User: The target is an MmcQ/YjbR family DNA-binding protein from the Terrabacteria group.

Target sequence: MNLDDVRQIVRSLPETEEILTWGTDVTFRVRGKIFAIGGDGSDRLSVKATPETQADLIDMDPETFARSAYVGRFGWVTVALDRVEPAQLQALLGEAWRRTAPRRVAAAVAGAEDVRR

Starting minibinder: HSGEEVIIRAKAEKGNLERLLKALEILEKEGILIKEIIVEGKDRRAVVRVDNEKGTFTFIIIRKDGTTEKIPALTEEEMLMYLAKFFKQELENQ

In silico complex, binder last:
Amino acid sequence: MNLDDVRQIVRSLPETEEILTWGTDVTFRVRGKIFAIGGDGSDRLSVKATPETQADLIDMDPETFARSAYVGRFGWVTVALDRVEPAQLQALLGEAWRRTAPRRVAAAVAGAEDVRR
Amino acid sequence: HSGEEVIIRAKAEKGNLERLLKALEILEKEGILIKEIIVEGKDRRAVVRVDNEKGTFTFIIIRKDGTTEKIPALTEEEMLMYLAKFFKQELENQ
Repeated sequence: MNLDDVRQIVRSLPETEEILTWGTDVTFRVRGKIFAIGGDGSDRLSVKATPETQADLIDMDPETFARSAYVGRFGWVTVALDRVEPAQLQALLGEAWRRTAPRRVAAAVAGAEDVRR
Repeated sequence: HSGEEVIIRAKAEKGNLERLLKALEILEKEGILIKEIIVEGKDRRAVVRVDNEKGTFTFIIIRKDGTTEKIPALTEEEMLMYLAKFFKQELENQ
């Protein structure tokens, strides 16, 4: 995966925007709130998750997933884009968006997921 | 100045972001409210103003020539990202 693949996934998520911040950082936002950051090189992405999801991902694949610096205590995970499976990245970005979006925005999109189990 | 809200000051030097974050954690555990965080760089400074009632942060860059850049209504996570970027940029300029 690369940053263009990230852009493609984010464009499928409602009410998102990509904002270049501080010269070189690409921030992905929903309604102005950041849920992912690229631009510390094109091969890494920091994604908002939960402390539990962060721990599970690192435990499962520490070469692909790492605790994000400084904000890792809030559940942010840094992803090696050249290693991550496309389905994992899509799920991570979708969950980051859902947790960050206003509830009415997230509810309008999430109707198909309620049937799992 | 009555001791209920504090201002934290640091220089943008190697290791000081980590020390700052540890200090914020200690103050939070002690129930001490933070009013502002001020980080001195070479030719500019960062000021974080805290709205403790809303739990939001305003990130402000103040340059030597007096120009400012202000980003309001940040979450704690967003504020920390802006601070970390400021430190990284200042360290790269030294």

All structures and binding effects here are computed rather than measured.

How does mutating the binder's Glu78 to Gln and Gln89 to Ile change affinity?

Expert: It probably lowers it. In the binder's second helix, Glu78 forms a salt bridge with target Lys33, and Gln89 hydrogen-bonds to the backbone of target Trp22. The variant cannot be placed reliably, and losing either the charge or the hydrogen bond could be responsible.

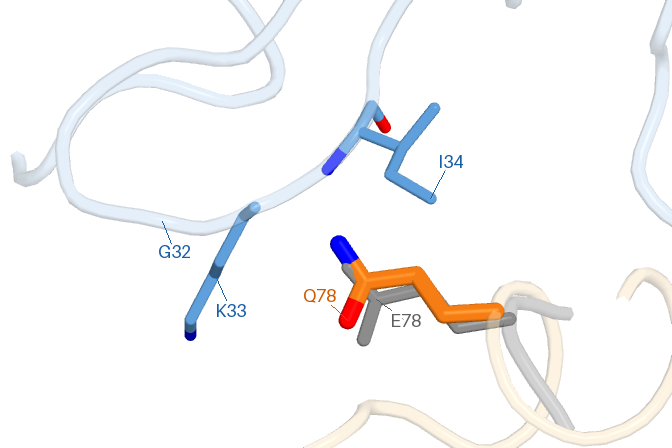
Glu78 to Gln near target Gly32, Lys33 and Ile34, with the old side chain gray, the new one orange and target residues blue. The close-ups each come from a single predicted structure, whose polar contacts are dashed; a bond that most other predictions lack is treated as absent in the text.

User: Would you expect Glu76 to Lys to help the binder engage?

Expert: No, it should hinder engagement. Glu76 pairs with target Arg73 and rests against Phe74. The new binding geometry is uncertain, but lysine would presumably repel the arginine.

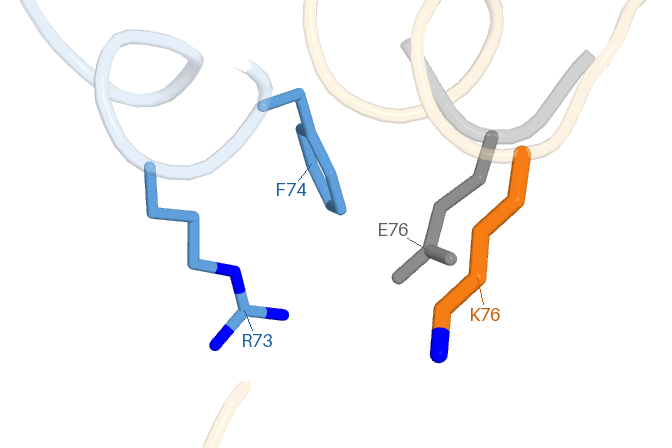
Glu76 to Lys, with target Arg73 and Phe74.

User: How should Glu18 to Asp with Gln89 to Ser rank against the working design?

Expert: Below it in predicted binding. Glu18, in the first helix, hydrogen-bonds to target Tyr70. Both replacements are shorter and may not reach their partners, though no dependable model shows this.

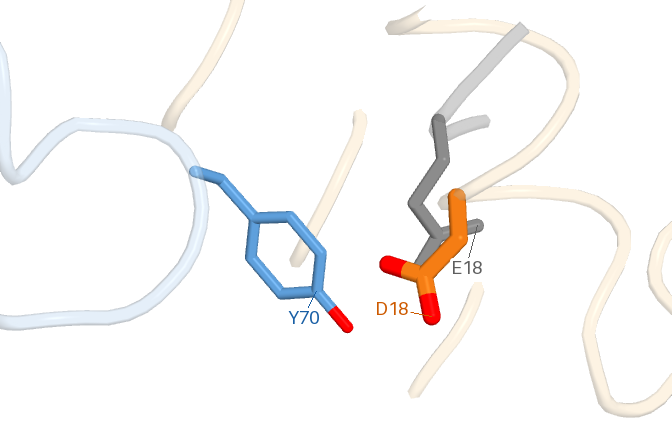
Glu18 to Asp, with target Tyr70.

User: How does Tyr82 to Leu change affinity?

Expert: It probably lowers it. Tyr82 lies against target Thr21 and Trp22 and hydrogen-bonds to Arg29. Leucine's contacts are unresolved, but it offers neither a ring nor a hydroxyl.

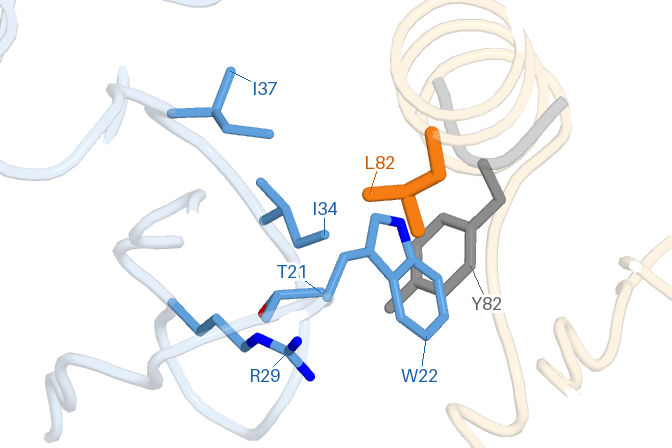
Tyr82 to Leu, with target Thr21, Trp22 and Arg29.

User: Would Glu77 to Arg help engagement?

Expert: No, it should hinder it greatly. Glu77 forms a salt bridge with target Lys48 and touches Phe74. The variant has no clear placement, plausibly because a bulky positive group now faces that lysine.

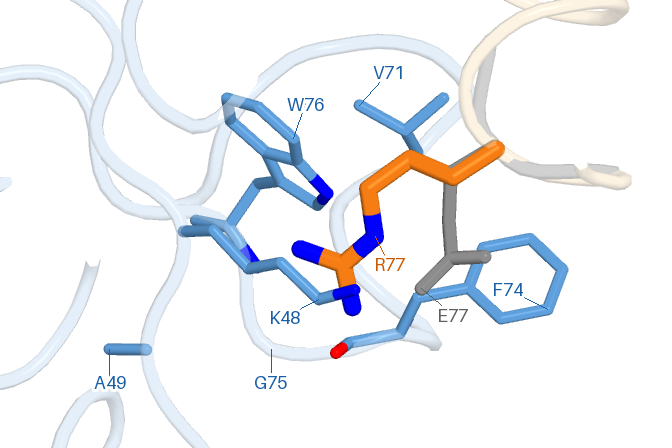
Glu77 to Arg, overlaid on the earlier pose, with target Lys48, Phe74 and Trp76.

User: Where should Glu18 to Ile rank?

Expert: Below the working design in predicted binding. Isoleucine's side chain cannot hydrogen-bond to target Tyr70. Its position is uncertain, but the result suggests that a hydrophobic group is a poor substitute here.

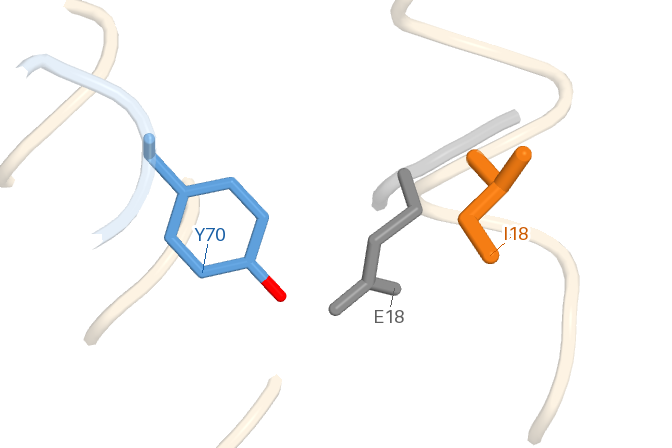
Glu18 to Ile, with target Tyr70.

User: What does Gln89 to Tyr do to affinity?

Expert: It probably lowers it. A rigid ring may be unable to reproduce glutamine's hydrogen bond to the backbone of target Trp22, although the modelled complex is too uncertain to tell.

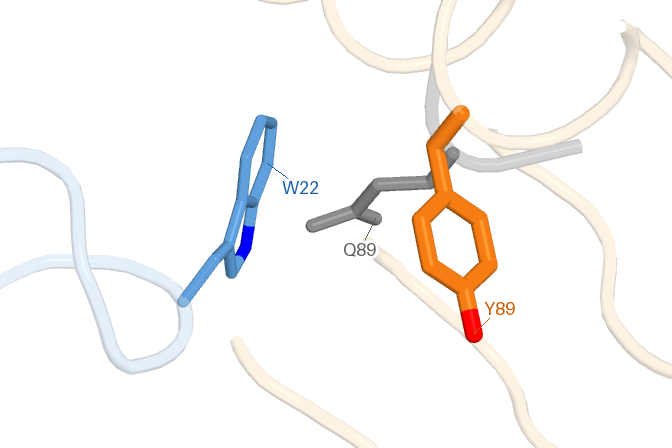
Gln89 to Tyr, with target Trp22.

User: Would you expect Leu83 to Ser to help?

Expert: No, predicted engagement is about the same. Although it sits in the second helix, position 83 makes no consistent target contact with either side chain. Leucine stays.

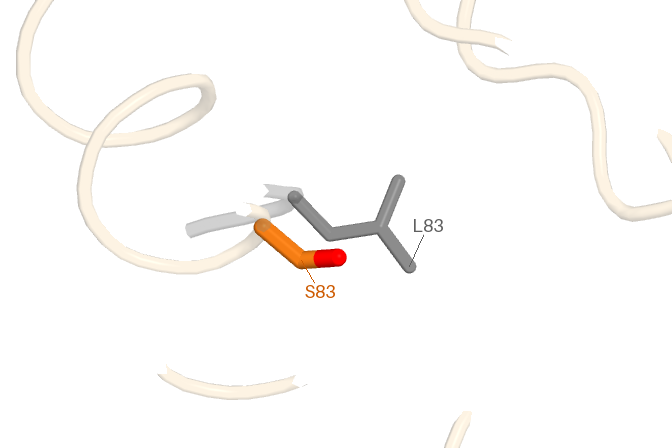
Leu83 to Ser, with no target residue close enough to draw.

User: How should Tyr82 to Met with Lys88 to Arg rank?

Expert: Below the working design in computed binding. Tyr82 contacts target Thr21, Trp22 and Arg29, whereas Lys88 has no regular partner. Losing tyrosine is the likelier cause, but the mutations come together and their new contacts are unknown.

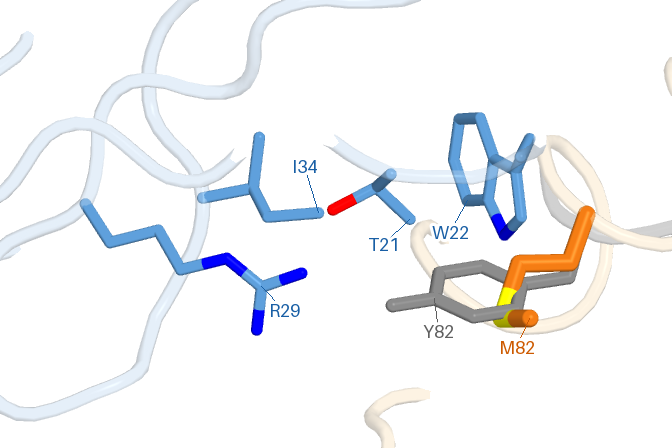
Tyr82 to Met, with target Thr21, Trp22 and Arg29.

User: How does Leu83 to Trp change affinity?

Expert: It probably lowers it. Contacts do not explain this, since Leu83 has no lasting hold on the target and the variant cannot be positioned confidently. As serine is tolerated, tryptophan's bulk may disturb the binder's own packing.

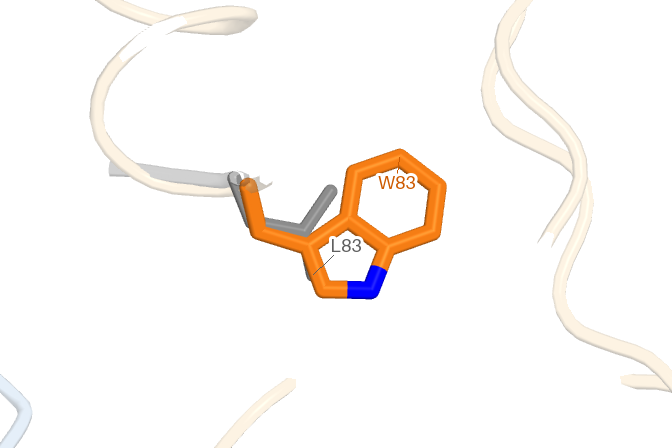
Leu83 to Trp, with no target residue close enough to draw.

User: Would Ala73 to Asn help the binder engage?

Expert: Yes, it should help. Ala73, in a binder loop, only grazes target Lys33, while Asn73 makes a backbone hydrogen bond with it. Asparagine may favor a loop shape that allows this bond. The variant becomes the working design.

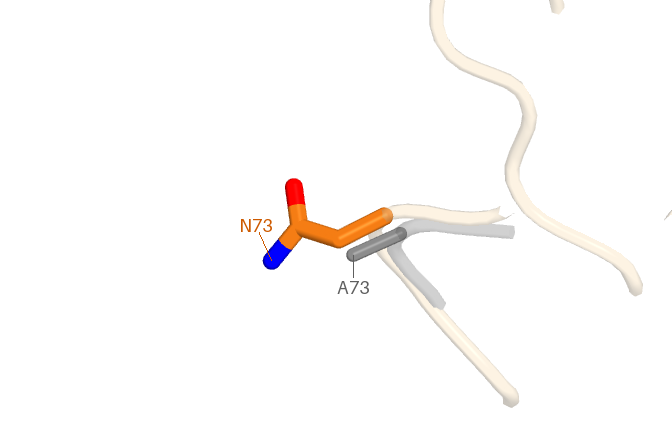
Ala73 to Asn, with no target residue drawn.

User: Where should Met81 to Ser rank against that design?

Expert: Far below it in predicted binding. Met81 nestles among target Trp22, Ile37, Val71 and Trp76. No reliable arrangement emerges with serine, which is small and polar and would probably leave this hydrophobic patch unfilled.

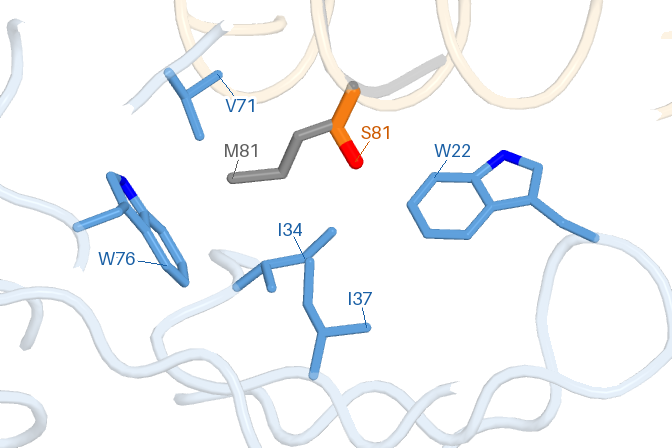
Met81 to Ser, overlaid on the earlier pose, with target Trp22, Ile37, Val71 and Trp76.

User: With Asn73 in the binder, how does Glu77 to Arg change affinity?

Expert: It probably lowers it sharply. Here Glu77 hydrogen-bonds to target Trp76 as well as contacting Lys48 and Phe74. Arginine again leaves the complex ill-defined, consistent with charge repulsion.

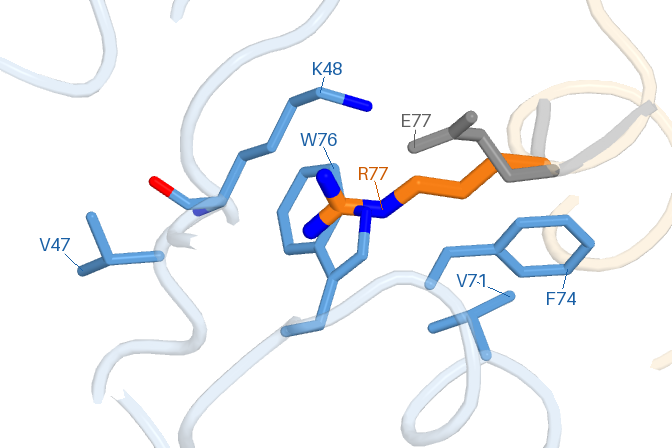
Glu77 to Arg, overlaid on the earlier pose, with target Lys48, Phe74 and Trp76.

User: Would you expect Glu77 to Asp to help?

Expert: No, modelled engagement seems unaffected. Aspartate keeps the contacts with target Lys48, Phe74 and Trp76 and also touches Val71. Charge appears to matter more than length. The working design keeps glutamate.

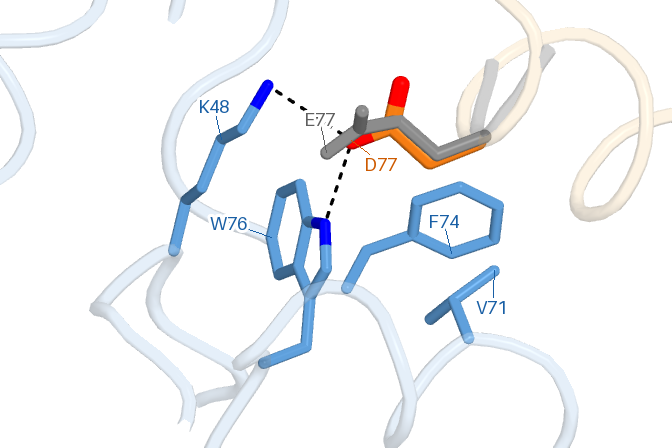
Glu77 to Asp, with target Lys48, Val71, Phe74 and Trp76.

User: How should Leu17 to Ile with Lys85 to Glu rank?

Expert: Far below the working design in predicted binding. Leu17 leans on target Tyr70, while Lys85 lies along target Trp22 and pairs with Asp25. Putting two acids together is a plausible cause, but the new geometry is unclear and Ile17 may contribute.

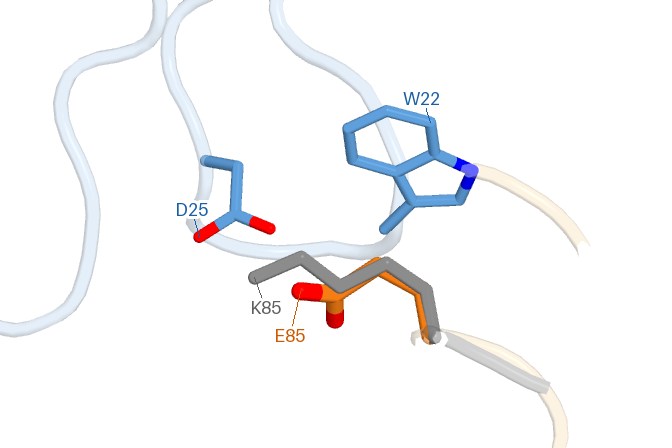
Lys85 to Glu, overlaid on the earlier pose, with target Trp22 and Asp25.

User: What does Leu80 to Val do to affinity?

Expert: It probably raises it. In the working design Leu80 touches only target Phe74, whereas Val80 also meets Tyr70 and Val71. Binder Glu18 gains packing against target Tyr70 too, so the smaller side chain may let the helices settle closer. Val80 is carried forward with Asn73.

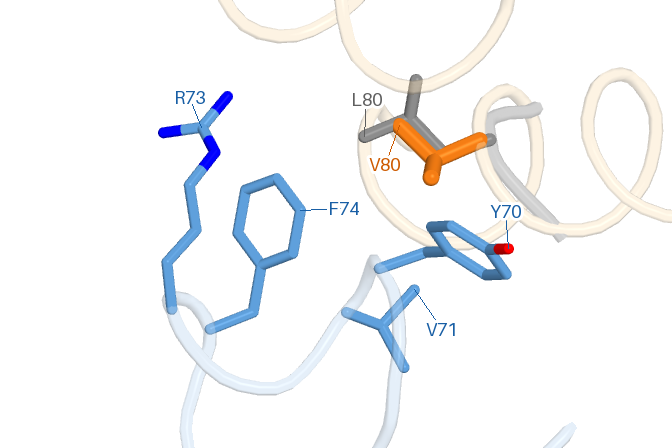
Leu80 to Val, with target Tyr70, Val71, Arg73 and Phe74.

User: Would Leu17 to Met help engagement?

Expert: No, it should hinder it. Both side chains sit against target Tyr70, so the contacts do not explain the difference. The more flexible methionine may cost more to hold in place.

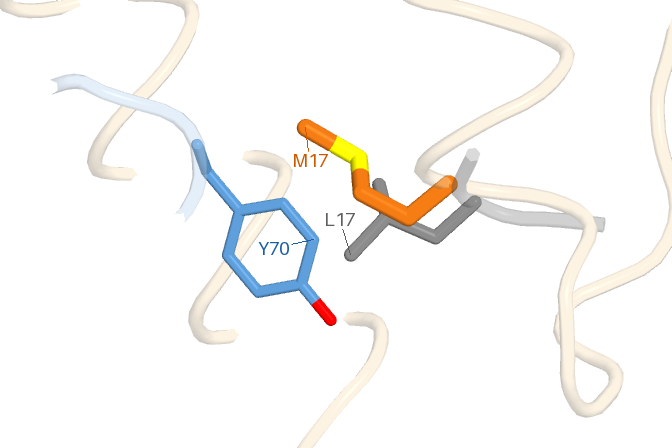
Leu17 to Met, with target Tyr70.

User: Where should Thr75 to Asp with Glu77 to Asp rank?

Expert: Above the working design in predicted binding. Thr75, in the binder loop, merely brushes target Lys33, while Asp75 forms a salt bridge with it. Asp77 keeps target Lys48 and Phe74 and adds a hydrogen bond to Trp76 that Glu77 lacks in this design. Asp77 alone is neutral before Val80 is added, which points toward Asp75 without isolating it. Both mutations are kept.

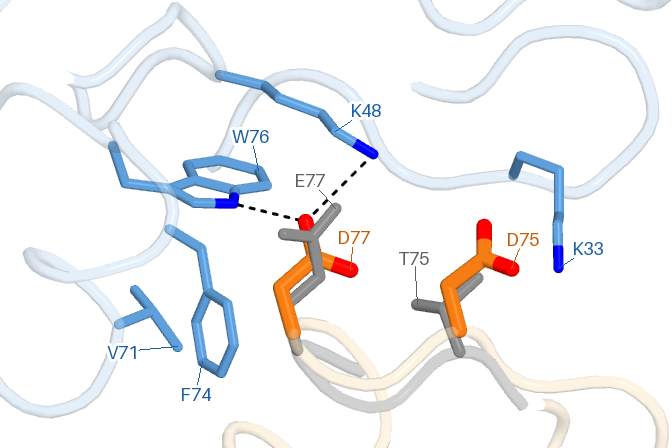
Thr75 to Asp and Glu77 to Asp, with target Lys33, Lys48, Phe74 and Trp76.

User: How does Tyr82 to Leu change affinity in this design?

Expert: It probably lowers it greatly. Both residues touch target Trp22, so the contacts alone do not account for the drop. Tyrosine's broad aromatic ring may suit the tryptophan better, which would also fit the earlier leucine and methionine variants.

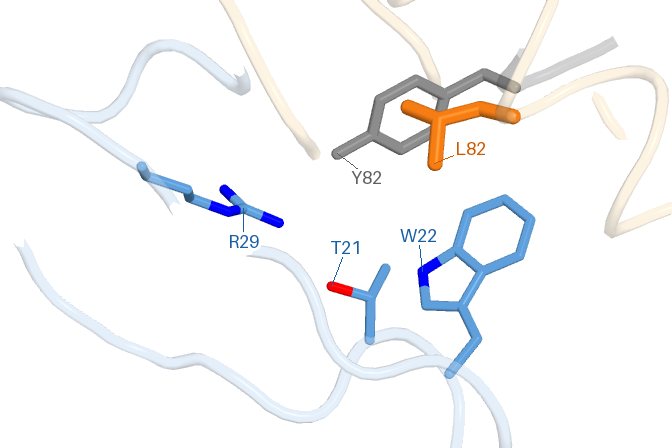
Tyr82 to Leu, with target Thr21, Trp22 and Arg29.

User: Which design ranks best overall?

Expert: The one combining Ala73 to Asn, Thr75 to Asp, Glu77 to Asp and Leu80 to Val. Its predicted binding is far better than the starting design's, and its interface is modelled with confidence.

Its sequence: HSGEEVIIRAKAEKGNLERLLKALEILEKEGILIKEIIVEGKDRRAVVRVDNEKGTFTFIIIRKDGTTEKIPNLDEDEMVMYLAKFFKQELENQ

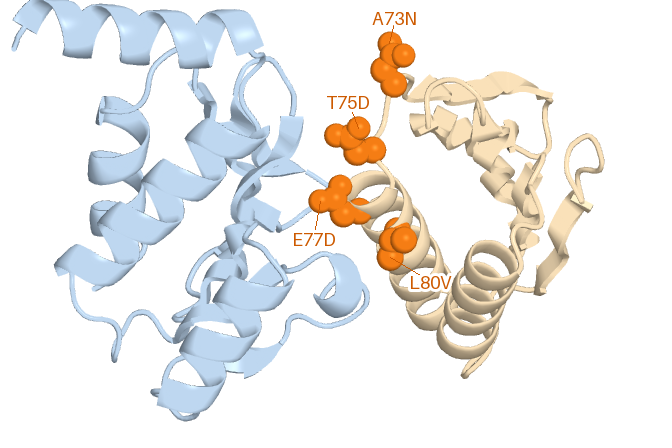
The final complex, with the target pale blue, the binder pale orange and side chains that differ from the start as orange spheres.

User: What does this target want from a binder?

Expert: The predictions favor a hydrophobic center on the binder's second helix. It has a long nonpolar Met81 among target Trp22, Ile37, Val71 and Trp76, a compact Val80 against target Tyr70, Val71 and Phe74, and an aromatic Tyr82 on target Trp22. Binder Leu17, Leu21 and Ala84 gather around target Tyr70, and binder Glu18 hydrogen-bonds to it.

Around that center, they favor complementary charges. Binder Asp75 and Glu78 pair with target Lys33, which also makes a backbone hydrogen bond with binder Asn73. Binder Glu28 and Glu76 meet target Arg73, either acid at binder position 77 meets target Lys48, and binder Lys85 meets target Asp25.

They disfavor positive charge at binder positions 76 and especially 77, serine at 81, leucine at 82, isoleucine at 18, methionine at 17, and large rings at 83 or 89. An acid at 85 also looks unfavorable, though that evidence comes from a double mutation.